The binder covers a surface made mostly of β-strands on a type II toxin-antitoxin system RelE/ParE family toxin from Pseudomonadota. Small and nonpolar side chains lie there among glutamines, arginines and a glutamate. The binder is a nanobody, and residues are numbered sequentially along each chain, not by an antibody scheme.

Target: MQSFYPETFERDMACTEAEWLLWLPRAVGAHPYQVTGSQAQVSLGAGRLQLAWRVEPPRVIALMRLPRLALRFAFSGVSEEQRHVFMKRFDLYTQRGGG

Starting nanobody: QVQLQESGGGLVQAGGSLRLSCAASGRTSSLKAMGWFRQAPGKEREFVAAIELDWGLTKYVDSVKGRFTISRDNSKNTVYLEMNSLKPEDTAVYYCGATEKYTGNTDDPSVYDYWGQGTQVTVSS

At the start, CDR2 supplies most contacts. Binder W55 rests on target E10, A52, W53, R54, A70, L71 and R72, while binder L57 lies against target Q39, Q50, L51 and A52. Binder E52 forms a salt bridge with target R72, and in CDR3, Y102 and N105 hydrogen-bond to target R72 and S76, respectively.

Nothing is measured in a lab: the structures are predicted, and each effect is called from a model's assessment of the interface. Each step mutates the running best and is compared with it.

## Step 1: K59T

With K59T in CDR2, predicted binding is stronger. The lysine only grazes target R48, Q50 and S76, whereas threonine hydrogen-bonds to Q50. Binder T58 also gains a hydrogen bond to target Q39, although binder L57 loses its contact there. A short hydroxyl side chain probably suits this spot better than a long positive one near an arginine. This variant becomes the running best.

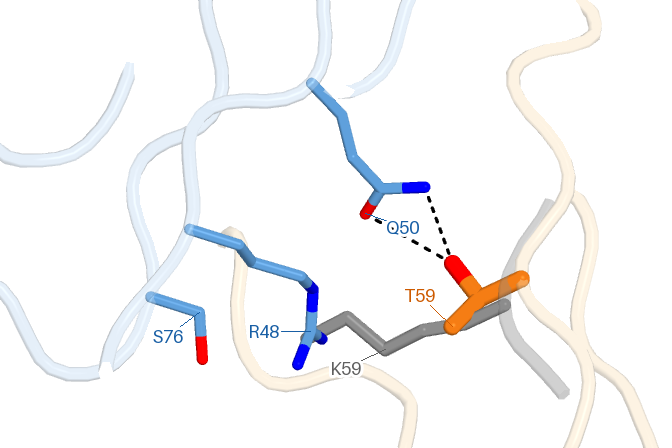
K59T near target R48, Q50 and S76, with the old side chain gray, the new one orange and target residues blue. In every panel, a dashed line is a polar contact in that particular model; the text follows the consensus of the predictions, so the two can differ.

## Step 2: D107F

D107F, in CDR3, is computed to be unfavorable. The aspartate forms a salt bridge with target R48, while phenylalanine merely brushes target S76. Binder T58 also loses its hydrogen bonds to target Q39. The ring appears to offer little in exchange for the charge pair, so D107 stays.

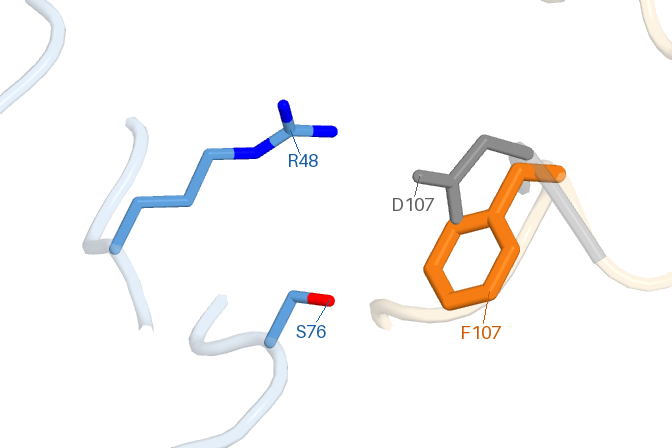
D107F with target R48 and S76.

## Step 3: G56D+L57G+T59N+G104S

The predicted effect of G56D+L57G+T59N+G104S is strongly negative, and the model cannot place the binder with confidence. In the running best, the backbones of G56 in CDR2 and G104 in CDR3 hydrogen-bond to target Q39 and R48, respectively. Binder L57 contacts target Q50 and A52, and T59 bonds to Q50. Losing the leucine side chain or constraining the glycine positions could each matter, but the causes cannot be separated. All four mutations are dropped.

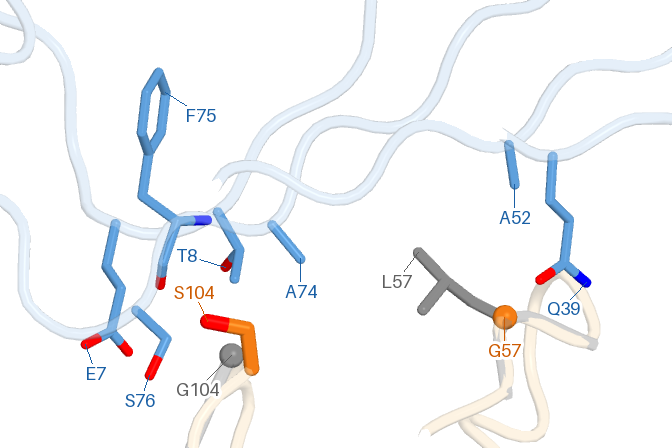
G104S and L57G overlaid on the earlier pose, with target residues including Q39, A52 and S76.

## Step 4: W55Q

W55Q makes predicted binding much weaker, leaving the binder's position uncertain. This CDR2 tryptophan spreads over the target patch around A52, A70 and L71 and meets the flanking E10, R54 and R72. Glutamine is smaller and polar, and presumably cannot replace that broad, flat contact. W55 is retained.

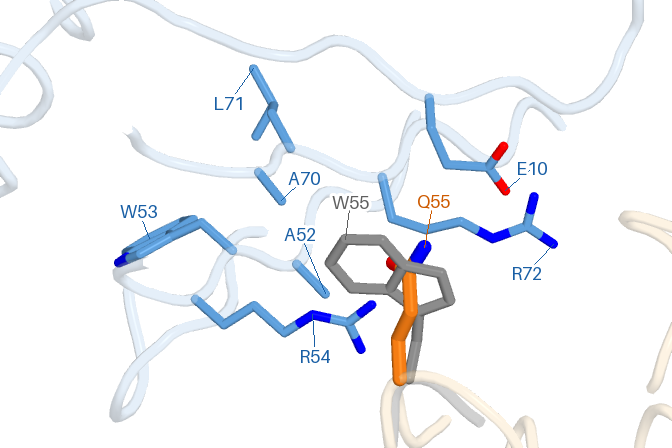
W55Q overlaid on the earlier pose, with target E10, A52, R54, A70 and R72.

## Step 5: G56I

For G56I in CDR2, the predicted effect is negative. The backbone hydrogen bond to target Q39 survives, so the contacts do not explain the result. A branched side chain may restrict a loop shape that glycine adopts easily. The running best keeps G56.

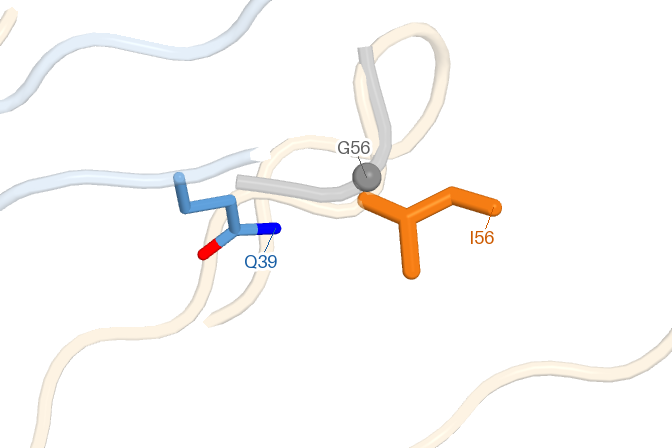
G56I beside target Q39.

## Step 6: N105F

Predicted binding is weaker with N105F in CDR3. Asparagine hydrogen-bonds to target S76, whereas phenylalanine lies against target R48, L49, Q50, F75 and S76. Meanwhile, binder G56 and T58 each lose a hydrogen bond to target Q39, and binder L57 loses contact with target Q50. The ring seems to gain its local packing at the expense of the CDR2 fit, and it is not kept.

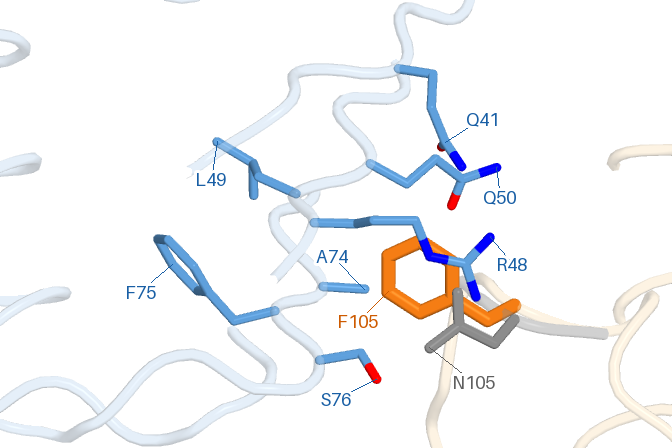
N105F with the old binder overlaid on the new pose, near target R48, Q50, F75 and S76.

## Step 7: L57Y

L57Y is computed to be highly unfavorable, and no reliable complex emerges. The CDR2 leucine sits against target Q50 and A52. Tyrosine is longer, rigid and tipped with a hydroxyl, and may not fit the space over the alanine. L57 stays.

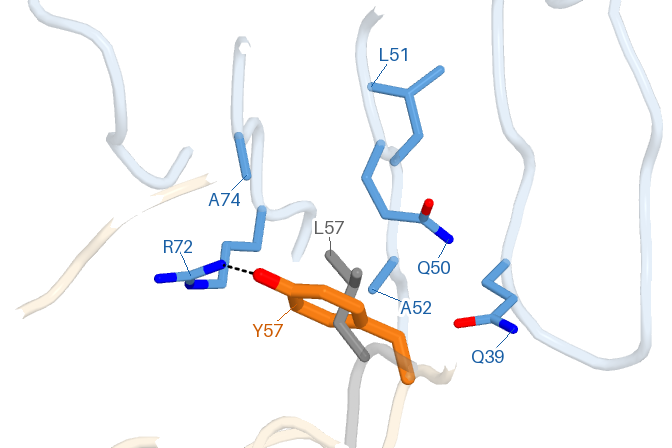
L57Y among target Q39, Q50, A52, R72 and A74.

## Step 8: L57S

L57S has a large negative predicted effect, again without a trustworthy binding position. Serine is small and polar, so it probably leaves uncovered the surface that leucine buries at target Q50 and A52. Together with the tyrosine result, this suggests a need for a medium-sized nonpolar side chain. The mutation is discarded.

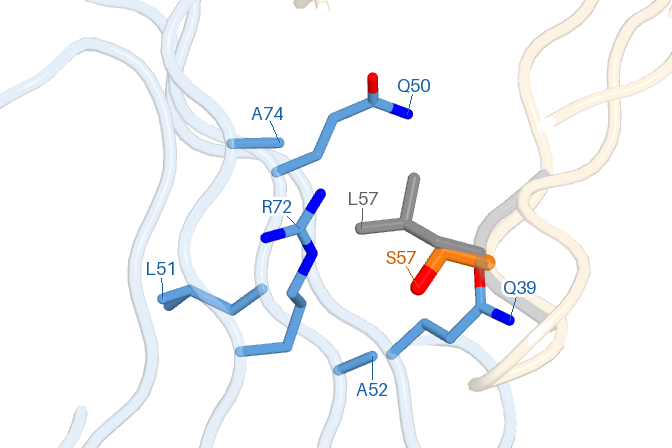
L57S overlaid on the earlier pose, with target Q50, L51 and A52.

## Step 9: W55R+T58I+T59K+Y102W

With W55R+T58I+T59K+Y102W, predicted binding is far weaker and the arrangement of the chains is unresolved. In CDR2, the set puts a positive charge in place of the tryptophan between target R54 and R72, removes the hydroxyl that T58 offers target Q39, and reverses step 1. In CDR3, it replaces a tyrosine that contacts target T8 and hydrogen-bonds to target E10 and R72. Losing W55 is a plausible cause, though it is not isolated here. None of the set is carried forward.

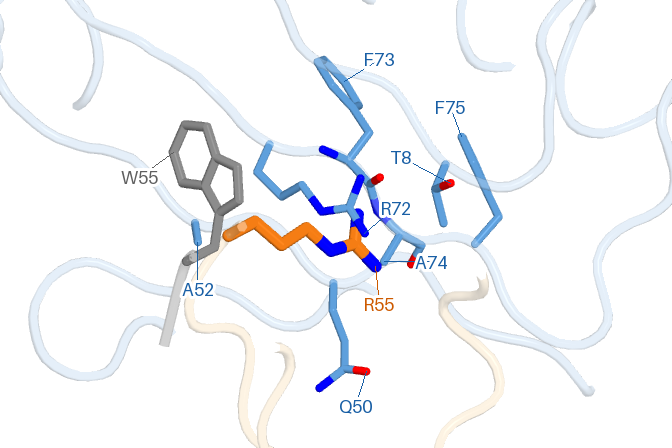
W55R overlaid on the earlier pose, with target residues including T8, A52 and R72.

## Step 10: W55F+L57Y+T58I+Y102F

W55F+L57Y+T58I+Y102F is computed to be very unfavorable and gives no dependable placement. The set shrinks the ring over the target's A52 and A70 patch and removes the hydrogen-bonding hydroxyls of binder T58 and Y102. It also includes L57Y, which has a similar effect alone, so it cannot show whether phenylalanine would serve at binder position 55. The running best is unchanged.

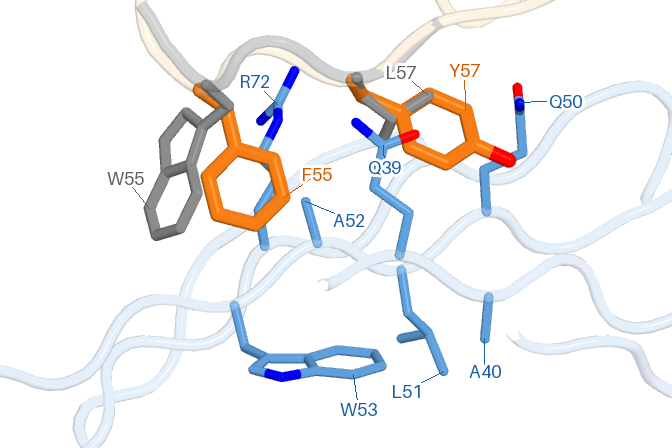
W55F and L57Y overlaid on the earlier pose, with target Q39, Q50, A52, W53 and R72.

## Step 11: W55V+L57S+T59Q+N105Y

Predicted binding is much weaker for W55V+L57S+T59Q+N105Y, and the model settles on no clear pose. Both CDR2 side chains that cover target A52 become smaller, and the binder's hydrogen-bond partners for target Q50 and S76 are replaced. L57S could account for the result by itself, leaving the other contributions unknown. The set is dropped.

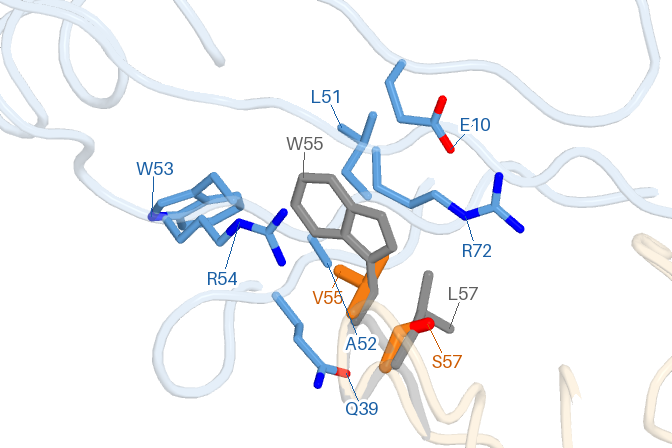
W55V and L57S overlaid on the earlier pose, with target E10, A52, R54 and R72.

## Step 12: Y102E

For Y102E in CDR3, the predicted effect is positive. Tyrosine lies against target T8 and R72 and hydrogen-bonds to target E10 and R72. Glutamate instead hydrogen-bonds to T8 and forms a salt bridge with R72. Pairing with the arginine's charge apparently outweighs the lost ring contact and the lost bond to E10. This variant is now the running best.

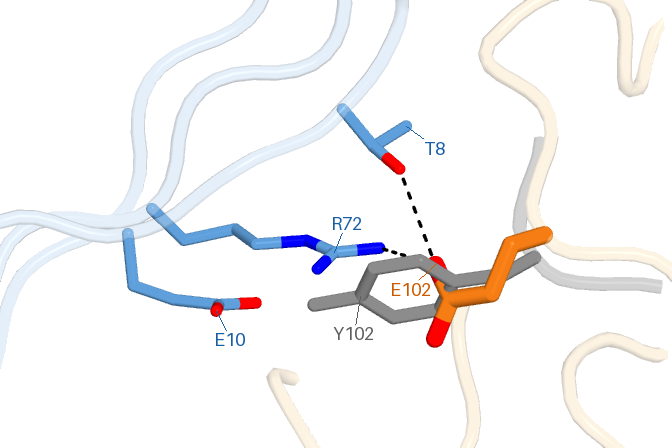
Y102E with target T8, E10 and R72.

## Step 13: L57K

L57K is computed to be strongly unfavorable, with no convincing docked position. Lysine has a nonpolar stem, but it lacks leucine's branched shape and brings a charge to the contact with target Q50 and A52. Burying that charge is likely to be costly. L57 remains.

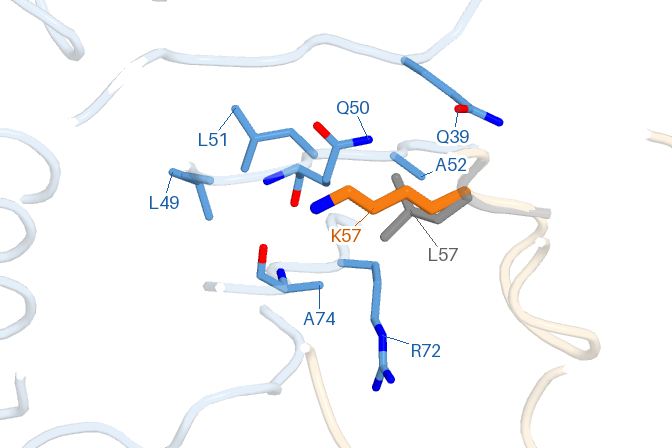
L57K overlaid on the earlier pose, with target Q39, Q50, A52 and R72.

## Step 14: L57H

With L57H, predicted binding is far weaker and the binder's placement is doubtful. Histidine is close to leucine in size, but flat and polar. The contact with target Q50 and A52 therefore seems to depend on aliphatic character as well as volume. The mutation is not kept.

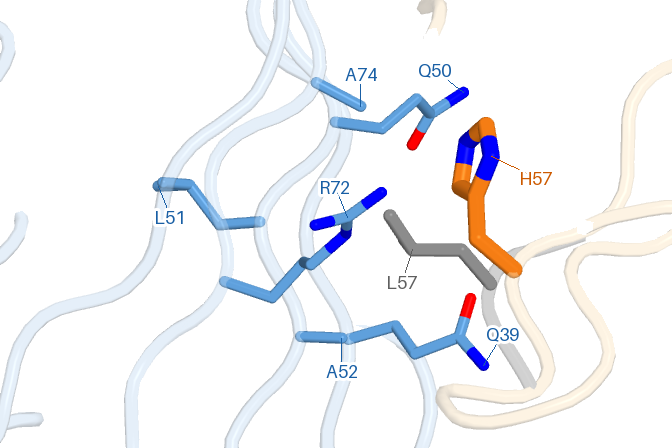
L57H among target Q39, Q50, L51 and A52.

## Step 15: E102W

The predicted effect of E102W in CDR3 is large and negative. Tryptophan rests against target R72, but the salt bridge to that residue and the hydrogen bond to target T8 disappear. Binder T103 also loses a hydrogen bond to target E7. The bulky ring is probably a poor substitute for these polar links, and it does even less than tyrosine to make them. E102 stays.

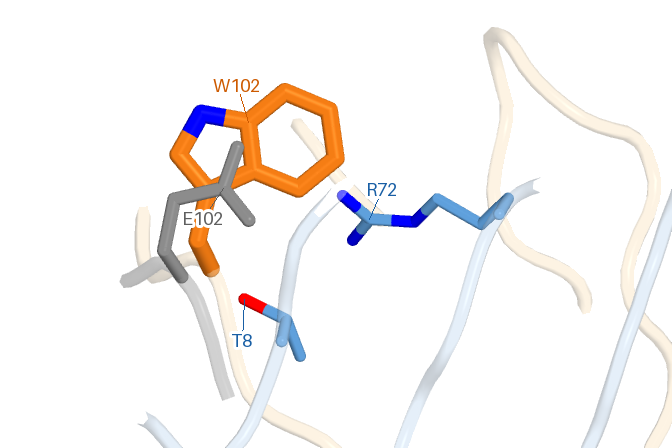
E102W with target T8 and R72.

## Step 16: D54E+L57I+T58V+E102D

D54E+L57I+T58V+E102D is computed to be favorable. In CDR2, D54 hardly reaches target R54, while the longer E54 forms a salt bridge with it. I57 preserves the contact with target Q50 and A52. V58 keeps the backbone hydrogen bond to target Q50 but gives up the bonds to target Q39.

In CDR3, D102 retains the links to target T8 and R72 and adds packing against T8, although it sits near the like charge of target E10. Binder W55 loses contact with target L71, and binder T103 loses its bond to target E7. The new salt bridge may contribute, but no single mutation can be credited. All four enter the running best.

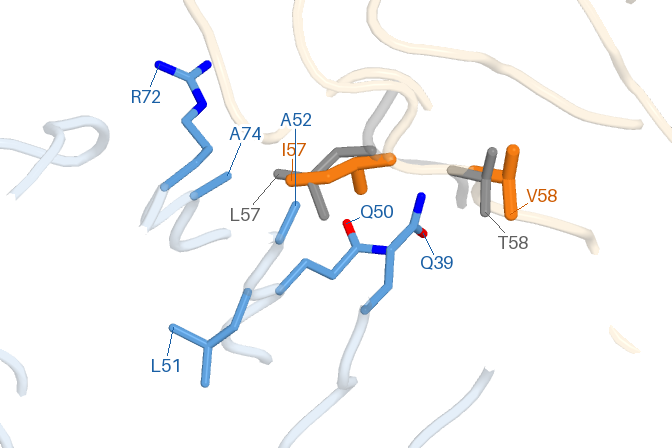
L57I and T58V with target Q39, Q50, L51 and A52.

## Step 17: E54D+I57S+D102I+N105D

Predicted binding is much weaker with E54D+I57S+D102I+N105D, and no well-defined complex is found. In CDR2, the set shortens the acid that reaches target R54 and restores the serine tried in step 8. In CDR3, it removes an acid paired with target R72 and charges the partner of target S76. The serine may be sufficient to explain the loss, but the effects are entangled. The set is discarded.

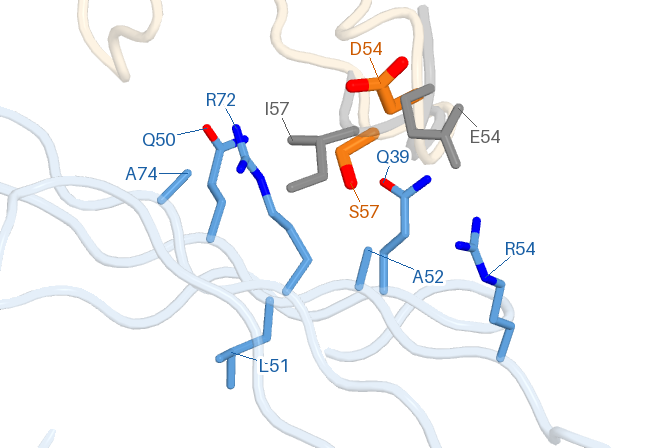
I57S and E54D overlaid on the earlier pose, with target Q50, A52, R54 and R72.

## Step 18: W55D

W55D has a strongly negative predicted effect and leaves the pose uncertain. Although target R54 and R72 border this CDR2 position, aspartate would cover little of target A52 and A70 and would bring a like charge toward target E10. As with glutamine, the missing ring surface is the likely problem. W55 stays.

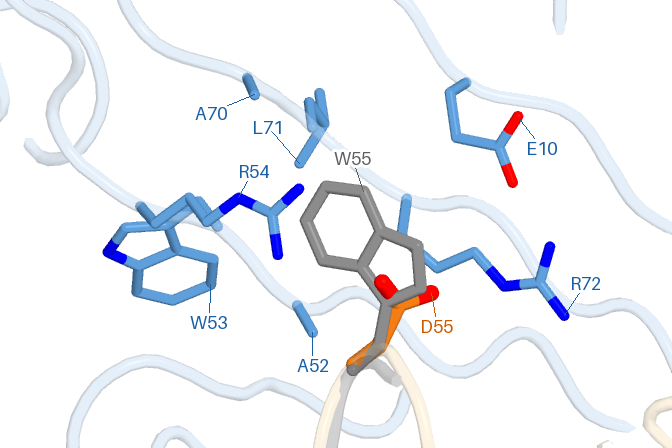
W55D overlaid on the earlier pose, with target E10, A52, R54, A70 and R72.

## What the target wants

The best design overall comes from step 16 and differs from the start by D54E+L57I+T58V+K59T+Y102D. Its predicted binding is far stronger than that of the starting nanobody, and its interface is modelled with confidence.

Final nanobody: QVQLQESGGGLVQAGGSLRLSCAASGRTSSLKAMGWFRQAPGKEREFVAAIELEWGIVTYVDSVKGRFTISRDNSKNTVYLEMNSLKPEDTAVYYCGATEKDTGNTDDPSVYDYWGQGTQVTVSS

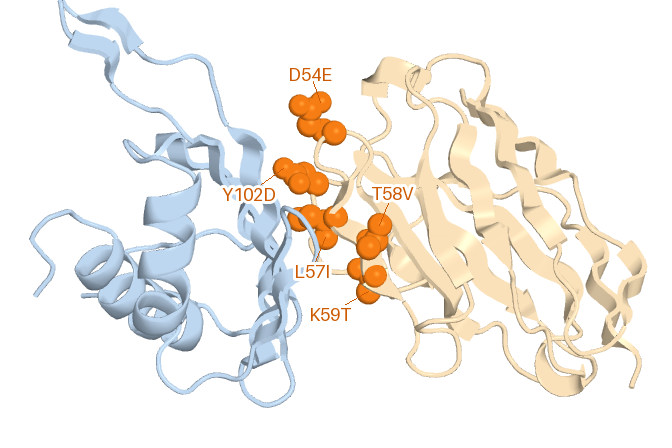
The final complex, with the target pale blue, the binder pale orange and side chains that differ from the start as orange spheres.

The predictions favor a nonpolar CDR2 core: tryptophan at binder position 55 over target A52 and A70, and leucine or isoleucine at 57 against target Q50 and A52. Beside these, they favor glycine at binder position 56 and threonine at 59, which hydrogen-bond to target Q39 and Q50, respectively. Binder position 58 bonds to target Q50 through its backbone and accepts valine in the combination tested.

Around that core, the favored design pairs acids with the target's arginines. Binder E52 and an acid at 102 meet target R72, binder E54 meets target R54, and binder D107 meets target R48. Single mutations support the acids at 102 and 107, whereas E54 is gained only in combination and E52 is never varied. In CDR3, the backbone of G104 and the small polar N105 add hydrogen bonds to target R48 and S76.

The predictions argue against smaller polar residues at binder position 55, against polar, charged or aromatic residues at 57, and against isoleucine at 56. They also disfavor trading the polar contacts at binder positions 102, 105 and 107 for large aromatic rings, even where a ring touches more of the target.